# Designing a minibinder against a CGCGG-family RSAM protein

The target is an RSAM protein of the CGCGG family, or possibly one domain of it. All structures and outcomes here are computed rather than measured, with binding predicted from how a model scores the interface.

Target sequence: MTSAHDHADENAEPVADDVHENSWSANLELPEHADDRDLLVEEAITAVERTASGYHVNLVTHEAHGHPSDSLYDELEAAFEDVEYEHVDQCGCGGHVVRVQV

Starting design: DLLGVVKIVAEYMGIEDLKDAEYILTNLFPSNVIKRLLRIYDRLKREGKSEEEIKEAIFKYMAEMPSVIEHNLKEFKEIKANN

Modelled complex:
Amino acid sequence: MTSAHDHADENAEPVADDVHENSWSANLELPEHADDRDLLVEEAITAVERTASGYHVNLVTHEAHGHPSDSLYDELEAAFEDVEYEHVDQCGCGGHVVRVQV
Amino acid sequence: DLLGVVKIVAEYMGIEDLKDAEYILTNLFPSNVIKRLLRIYDRLKREGKSEEEIKEAIFKYMAEMPSVIEHNLKEFKEIKANN
Repeated sequence: MTSAHDHADENAEPVADDVHENSWSANLELPEHADDRDLLVEEAITAVERTASGYHVNLVTHEAHGHPSDSLYDELEAAFEDVEYEHVDQCGCGGHVVRVQV
Repeated sequence: DLLGVVKIVAEYMGIEDLKDAEYILTNLFPSNVIKRLLRIYDRLKREGKSEEEIKEAIFKYMAEMPSVIEHNLKEFKEIKANN
């Protein structure tokens, strides 16, 4: 009851409230991302928007959505003109890391 | 209260230098993760929970973002090697 409630509260908040004036990693590997690809994409776009020019954000995705090239790249290109990104790594737990240069 | 969170997170990540753990937490993690960690710590402290109980709650939360943690540790290692 309490632990599930705590996760639900955290999961209802955006990935970032403020613009990050540093290079950082956006947590897109939560259970709600695994169950909702549209939410993952929406929060990926938000994470890029919340990154100051000259820094990067690492989009850390849930393995359930497969390789980011399946759809995430197209969504980033649709949302941002001339976006620069690369697949950096797949972590031992299965999450992929896509670095978006802002 | 930030120091309390940093000590617990440092233990989870296996970082011995608290300055390093603080840098990773405050610079590489999403701001909402930091806010959640502080809320967990402060809430359980107000409820009179032990430091061990607080640590268990934070460890449970950290376990939900294993790829973020792994990547942040790798990125920090690169930052440190370049400085």

The starting design is a helical minibinder of 83 residues. Its Leu28 pairs backbone to backbone with Ser25 in a target strand, and its Pro30 rests on target Trp24, Ser25 and Ala26. Helix 3 follows the target's acidic loop from Glu10 to His20. Helix 5 crosses the target's sheet, reaching Glu29, Val60 and the segment around Cys91. Each design below is made from, and compared with, the best so far, called the parent. Edits are always to the binder.

1. Ser31Tyr with Val68Ile is superior by the score and becomes the parent. In helix 3, Tyr31 keeps the backbone hydrogen bond to target His20 and adds packing against that residue and Asp18. In helix 5, Ile68 still touches target Asn27 and Val60, trading its packing on Glu29 for Ser25. Either larger side chain may bury more surface, but their effects cannot be separated.

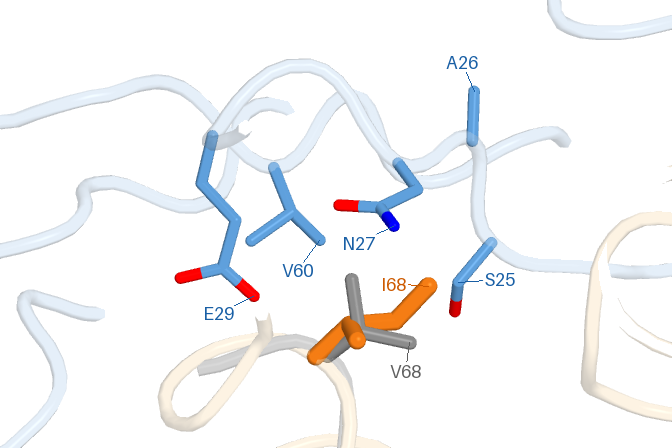
Val68Ile beside target Ser25, Asn27, Glu29 and Val60, with the old side chain gray, the new one orange and target residues blue. The close-ups each come from a single predicted structure, whose polar contacts are dashed; the text counts only contacts that most of the models share.

2. With Ser67Pro and Lys74Met, the modelled interface deteriorates sharply, and the parent stays. No reliable pose emerges. Ser67 had hydrogen-bonded to target Glu29 and Gly95, while Lys74 formed a salt bridge with target Asp89. Proline has neither a hydroxyl nor a backbone NH, and methionine has no charge, so either loss could be responsible.

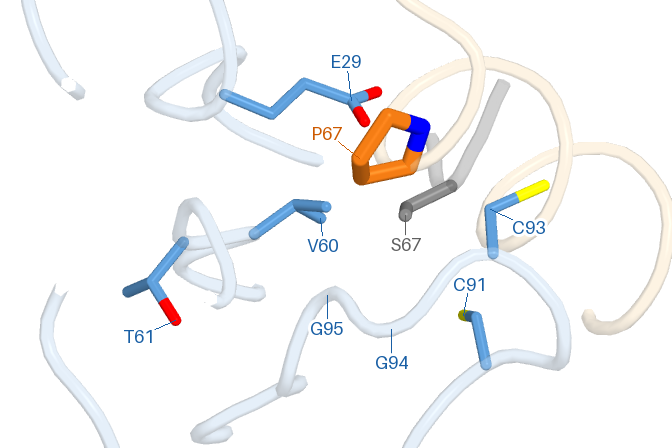
Ser67Pro overlaid on the parent's pose, near target Glu29, Cys91 and Gly95.

3. Tyr31Ser, Asn32Ala and Met65Phe together improve the modelled interface and are carried forward. The restored Ser31 hydrogen-bonds to target Asp17, Asp18 and His20. Ala32 gives up asparagine's bonds to the backbone of target Pro14 and Val15, but sits against Val15 and Asp17 and bonds to Asp17 through its own backbone. Small residues may let this loop approach more closely. Meanwhile Phe65 covers target Asn27, Glu29 and Leu30, where methionine reached only Glu29.

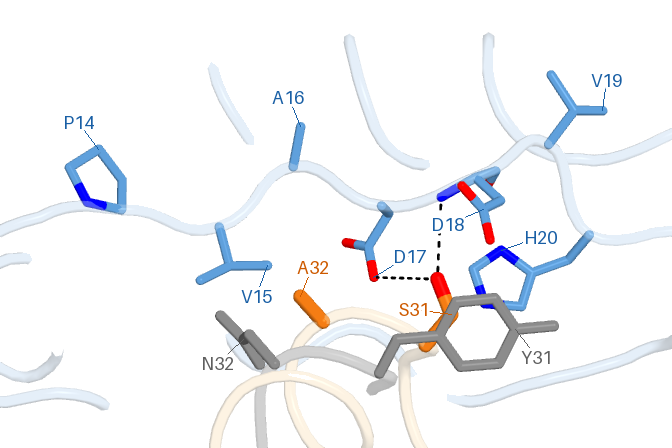
Tyr31Ser and Asn32Ala beside the target loop from Pro14 to His20.

4. The design with Leu28Phe, Val33Thr and Ile68Val is superior by the score and takes over as parent. Phe28 preserves the backbone pairing with target Ser25, Thr33 loses a marginal contact with target Asn27, and Val68 stays on target Asn27 and Val60. Binder Lys35 and Arg39 gain salt bridges to target Asp17 and Glu13, although residues 31 and 32 lose some loop contacts. No single edit clearly explains the gain.

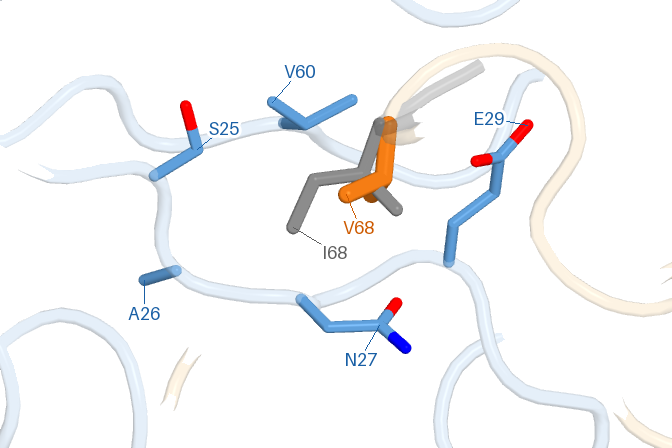
Ile68Val among target Ser25, Asn27, Glu29 and Val60.

5. Arg36Thr, Arg43Lys and Glu75Thr give a far inferior score, and the design is dropped. The model cannot place it with confidence. In the parent, Arg43 forms a salt bridge with target Glu10, Arg36 brushes Glu10 and Asn11, and Glu75 only grazes the target's sheet. Less positive charge and shorter reach beside the acidic loop are plausible causes.

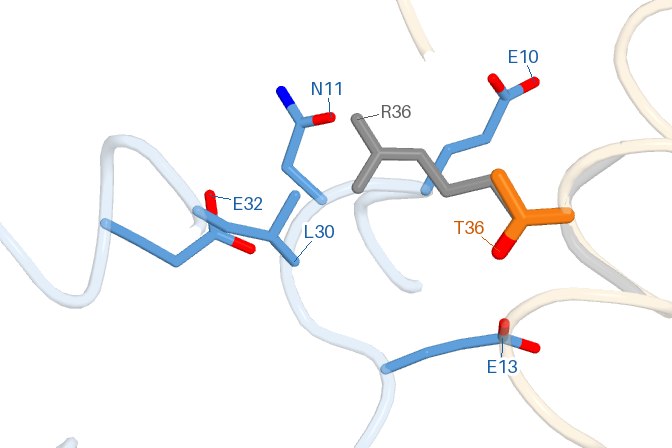
Arg36Thr overlaid on the parent's pose, near target Glu10, Asn11 and Glu13.

6. Combining Arg43Ala, Phe65Ala and Glu75Asp makes the modelled interface deteriorate greatly, so the parent remains. Ala43 forfeits the salt bridge to target Glu10, and Ala65 scarcely reaches the patch that the aromatic ring covered. Asp75 gains a salt bridge to target Arg99, which apparently cannot offset the losses.

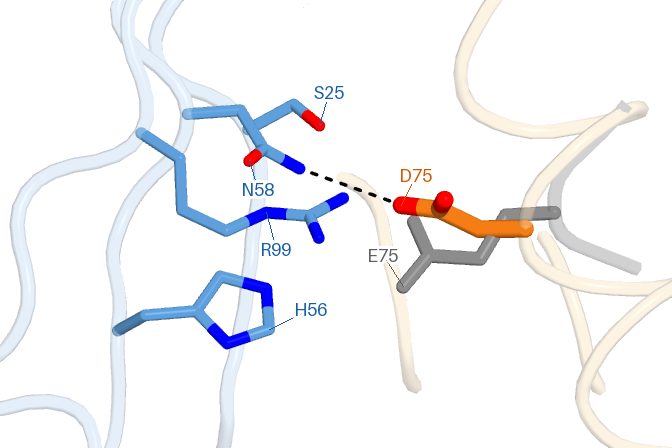
Glu75Asp near target Ser25, His56, Asn58 and Arg99.

7. Pro30Arg alone is far inferior by the score and is discarded. The parent's proline nestles among target Val15, Trp24, Ala26 and Asn27, whereas the variant has no dependable pose. A long, charged side chain probably fits this largely nonpolar site poorly, and proline's rigidity may also shape the binder's loop.

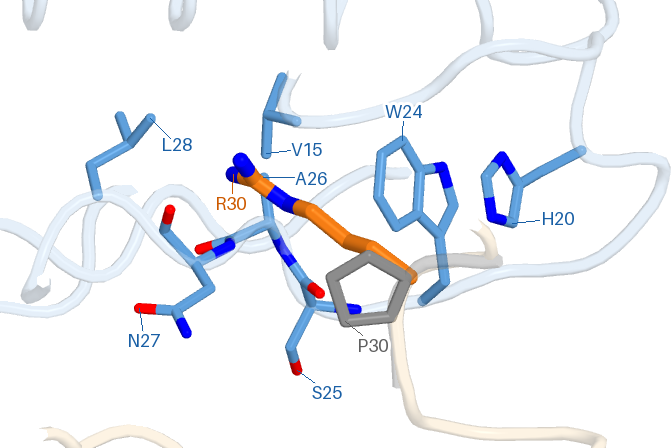
Pro30Arg overlaid on the parent's pose, near target Val15, Trp24, Ala26 and Asn27.

8. With Asp1Ser, the modelled interface improves, giving a new parent. Neither residue makes lasting contact with the target. Elsewhere, binder Ser31 regains backbone bonds with target Asp17 and Asp18, Ala32 returns to target Val15, and Lys35 loses its bridge to Asp17. Removing negative charge may suit so acidic a target, but any effect is indirect.

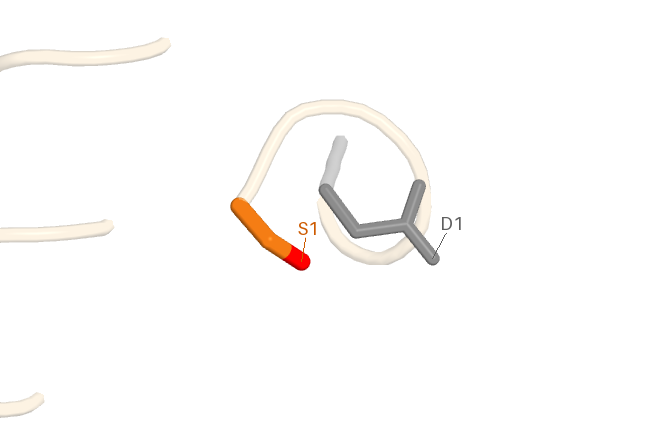
Asp1Ser, with no target residue close enough to be drawn.

9. The combination of Ser31Leu, Glu64Ala and Pro66Ala is much inferior by the score and is set aside. It yields no trustworthy pose. Leucine lacks the hydroxyl that Ser31 offered target Asp17. The alanines also trim side chains that lay on the target, Glu64 against Pro31 and Pro66 against Glu29 and Cys93. Any of these could matter.

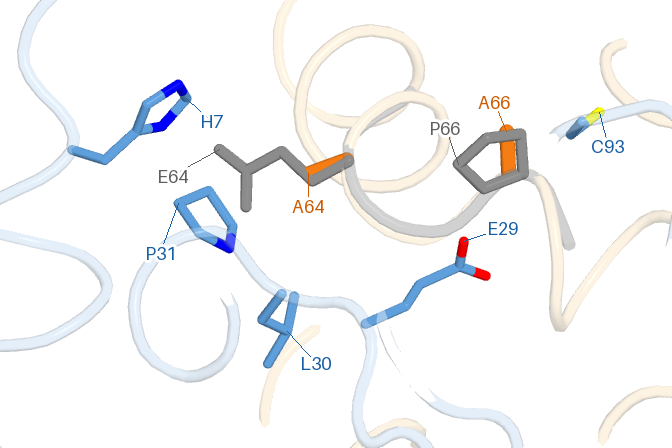
Glu64Ala and Pro66Ala overlaid on the parent's pose, near target Glu29, Pro31 and Cys93.

10. Glu64Met causes the modelled interface to deteriorate markedly and is not kept. This helix 4 residue still touches target Pro31 and now reaches Leu30 too. However, binder Pro30 loses target Ala26, and Ser31 loses backbone bonds with target Asp17 and Asp18. Added local packing can evidently accompany a poorer fit elsewhere.

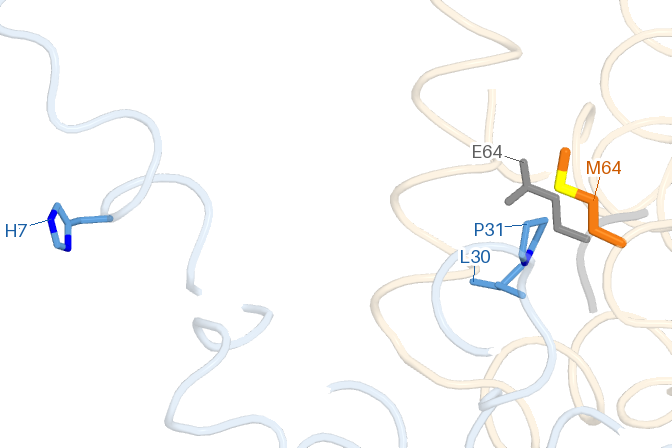
Glu64Met beside target His7, Leu30 and Pro31.

11. Glu70Lys is superior by the score and becomes the parent. Lysine keeps the packing on target Cys91 but loses glutamate's hydrogen bonds to the backbone of Gly92 and Cys93. Binder Arg39 gains contact with target Val15. With no new salt bridge, the benefit may come from broader attraction to the negatively charged target.

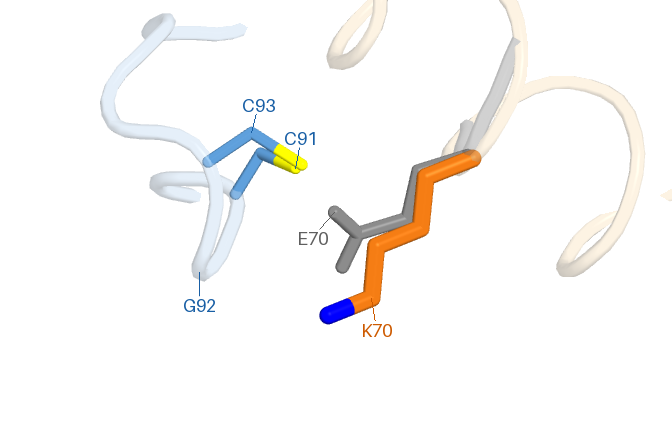
Glu70Lys beside target Cys91, Gly92 and Cys93.

12. Under Ala32Asp and Arg36Asn, the modelled interface deteriorates severely, and the parent stands. No convincing pose is found. Ala32 had sat against target Val15 and Asp17, and Arg36 had bonded to the backbone of target Asn11 and Glu13. Aspartate probably repels Asp17, while asparagine lacks arginine's reach and charge.

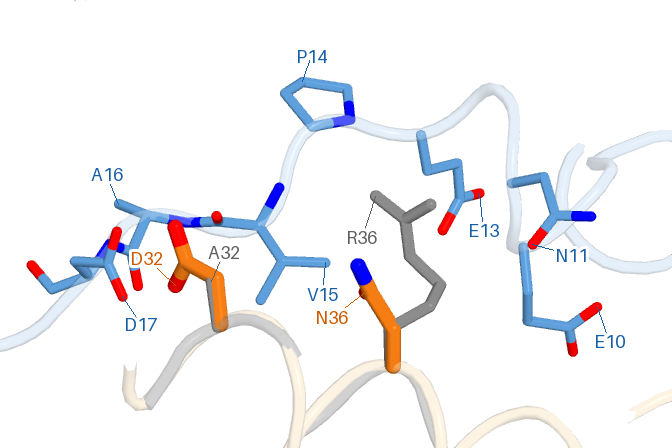
Arg36Asn and Ala32Asp overlaid on the parent's pose, near target Asn11, Glu13, Val15 and Asp17.

13. Glu64Lys scores as far inferior and is rejected. Lysine still lies on target Pro31. Binder Val68 gains packing on target Glu29 as Pro66 loses it, and Arg39 leaves target Val15. These shifts hardly explain so large a drop. Since methionine also fares badly here, glutamate may help hold the binder's local shape, and extra positive charge is not a universal remedy.

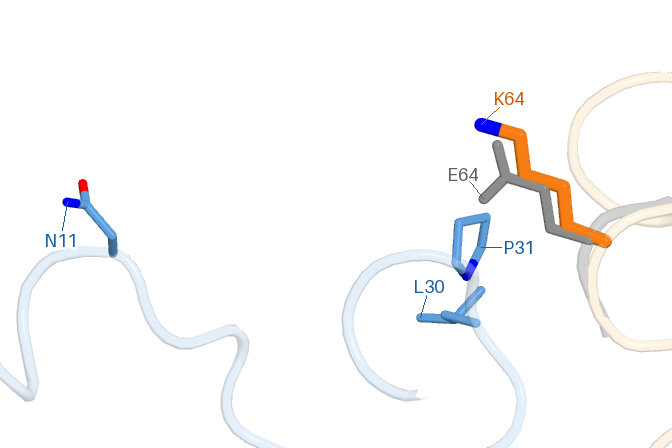
Glu64Lys near target Asn11, Leu30 and Pro31.

14. With Phe65Val, the modelled interface deteriorates steeply, leaving the parent unchanged. The variant has no well-defined pose. Valine is hydrophobic but probably too short to span target Asn27, Glu29 and Leu30 as phenylalanine does. This agrees with design 6, which carries alanine here.

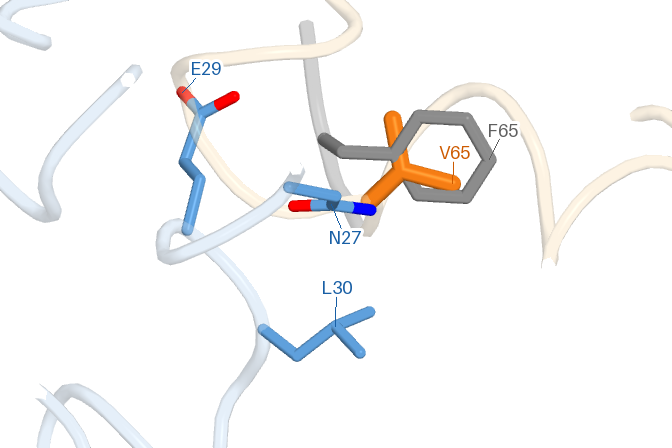
Phe65Val overlaid on the parent's pose, beside target Asn27, Glu29 and Leu30.

15. Phe28His, Pro30Gly and Lys60Glu are together inferior by the score and are not adopted. His28 retains the backbone pairing with target Ser25, and position 60 stays clear of the target. Gly30 only skims target His20 and Trp24, losing proline's packing on the strand. Binder Lys35 and Arg36 gain salt bridges, but Ser31 and Ala32 lose loop contacts. The missing proline ring is a likely contributor, though it is not isolated.

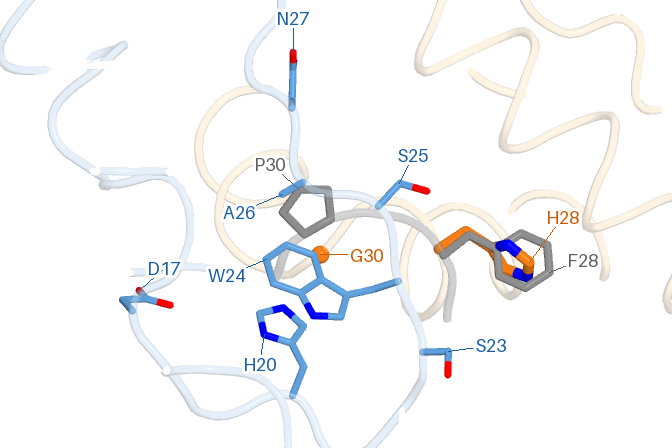
Pro30Gly and Phe28His near target His20, Trp24, Ser25 and Ala26.

16. Lys70Arg with Asn72Met makes the modelled interface deteriorate strongly, and the parent is retained. Arg70 preserves the charge and extends its packing from target Cys91 to Cys93. Met72 cannot reproduce asparagine's hydrogen bond to target Ser25 and hardly meets that residue. The lost bond is the more obvious suspect, but arginine may contribute.

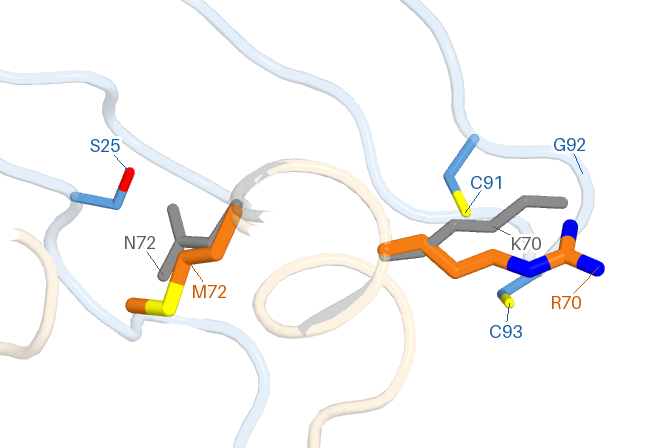
Lys70Arg and Asn72Met near target Ser25, Cys91, Gly92 and Cys93.

The best overall is design 11, which is far superior to the start by the score and has a confidently predicted interface. It carries Asp1Ser, Leu28Phe, Asn32Ala, Val33Thr, Met65Phe and Glu70Lys.

Final design: SLLGVVKIVAEYMGIEDLKDAEYILTNFFPSATIKRLLRIYDRLKREGKSEEEIKEAIFKYMAEFPSVIKHNLKEFKEIKANN

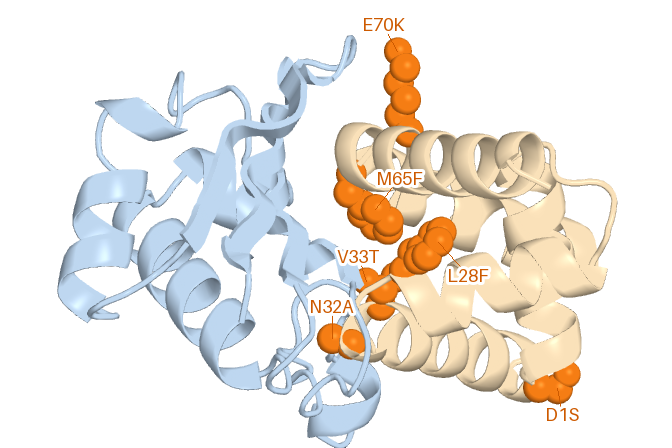
The whole final complex, with the target pale blue, the binder pale orange and side chains that differ from the start as orange spheres.

For this target, the predictions favor a compact proline at binder position 30, against target Trp24 and Ala26, next to the backbone pairing from position 28. They also favor a large hydrophobic side chain at 65, with phenylalanine spanning target Asn27, Glu29 and Leu30. Glutamate is preferred at 64 and lysine over glutamate at 70, for less certain reasons.

Other preferences rest on combined edits or on contacts alone. Along the target's acidic loop, the predictions favor small Ser31 and Ala32 on the binder, backed by basic residues at 35, 36, 39 and 43. In helix 5, they favor keeping Ser67 bonded to target Glu29, Val68 on Val60, His71 at Asn58, Asn72 at Ser25 and Lys74 at Asp89. They weigh against arginine at 30, methionine or lysine at 64 and a small residue at 65, and more tentatively against an acid at 32 or the loss of helix 5's polar contacts.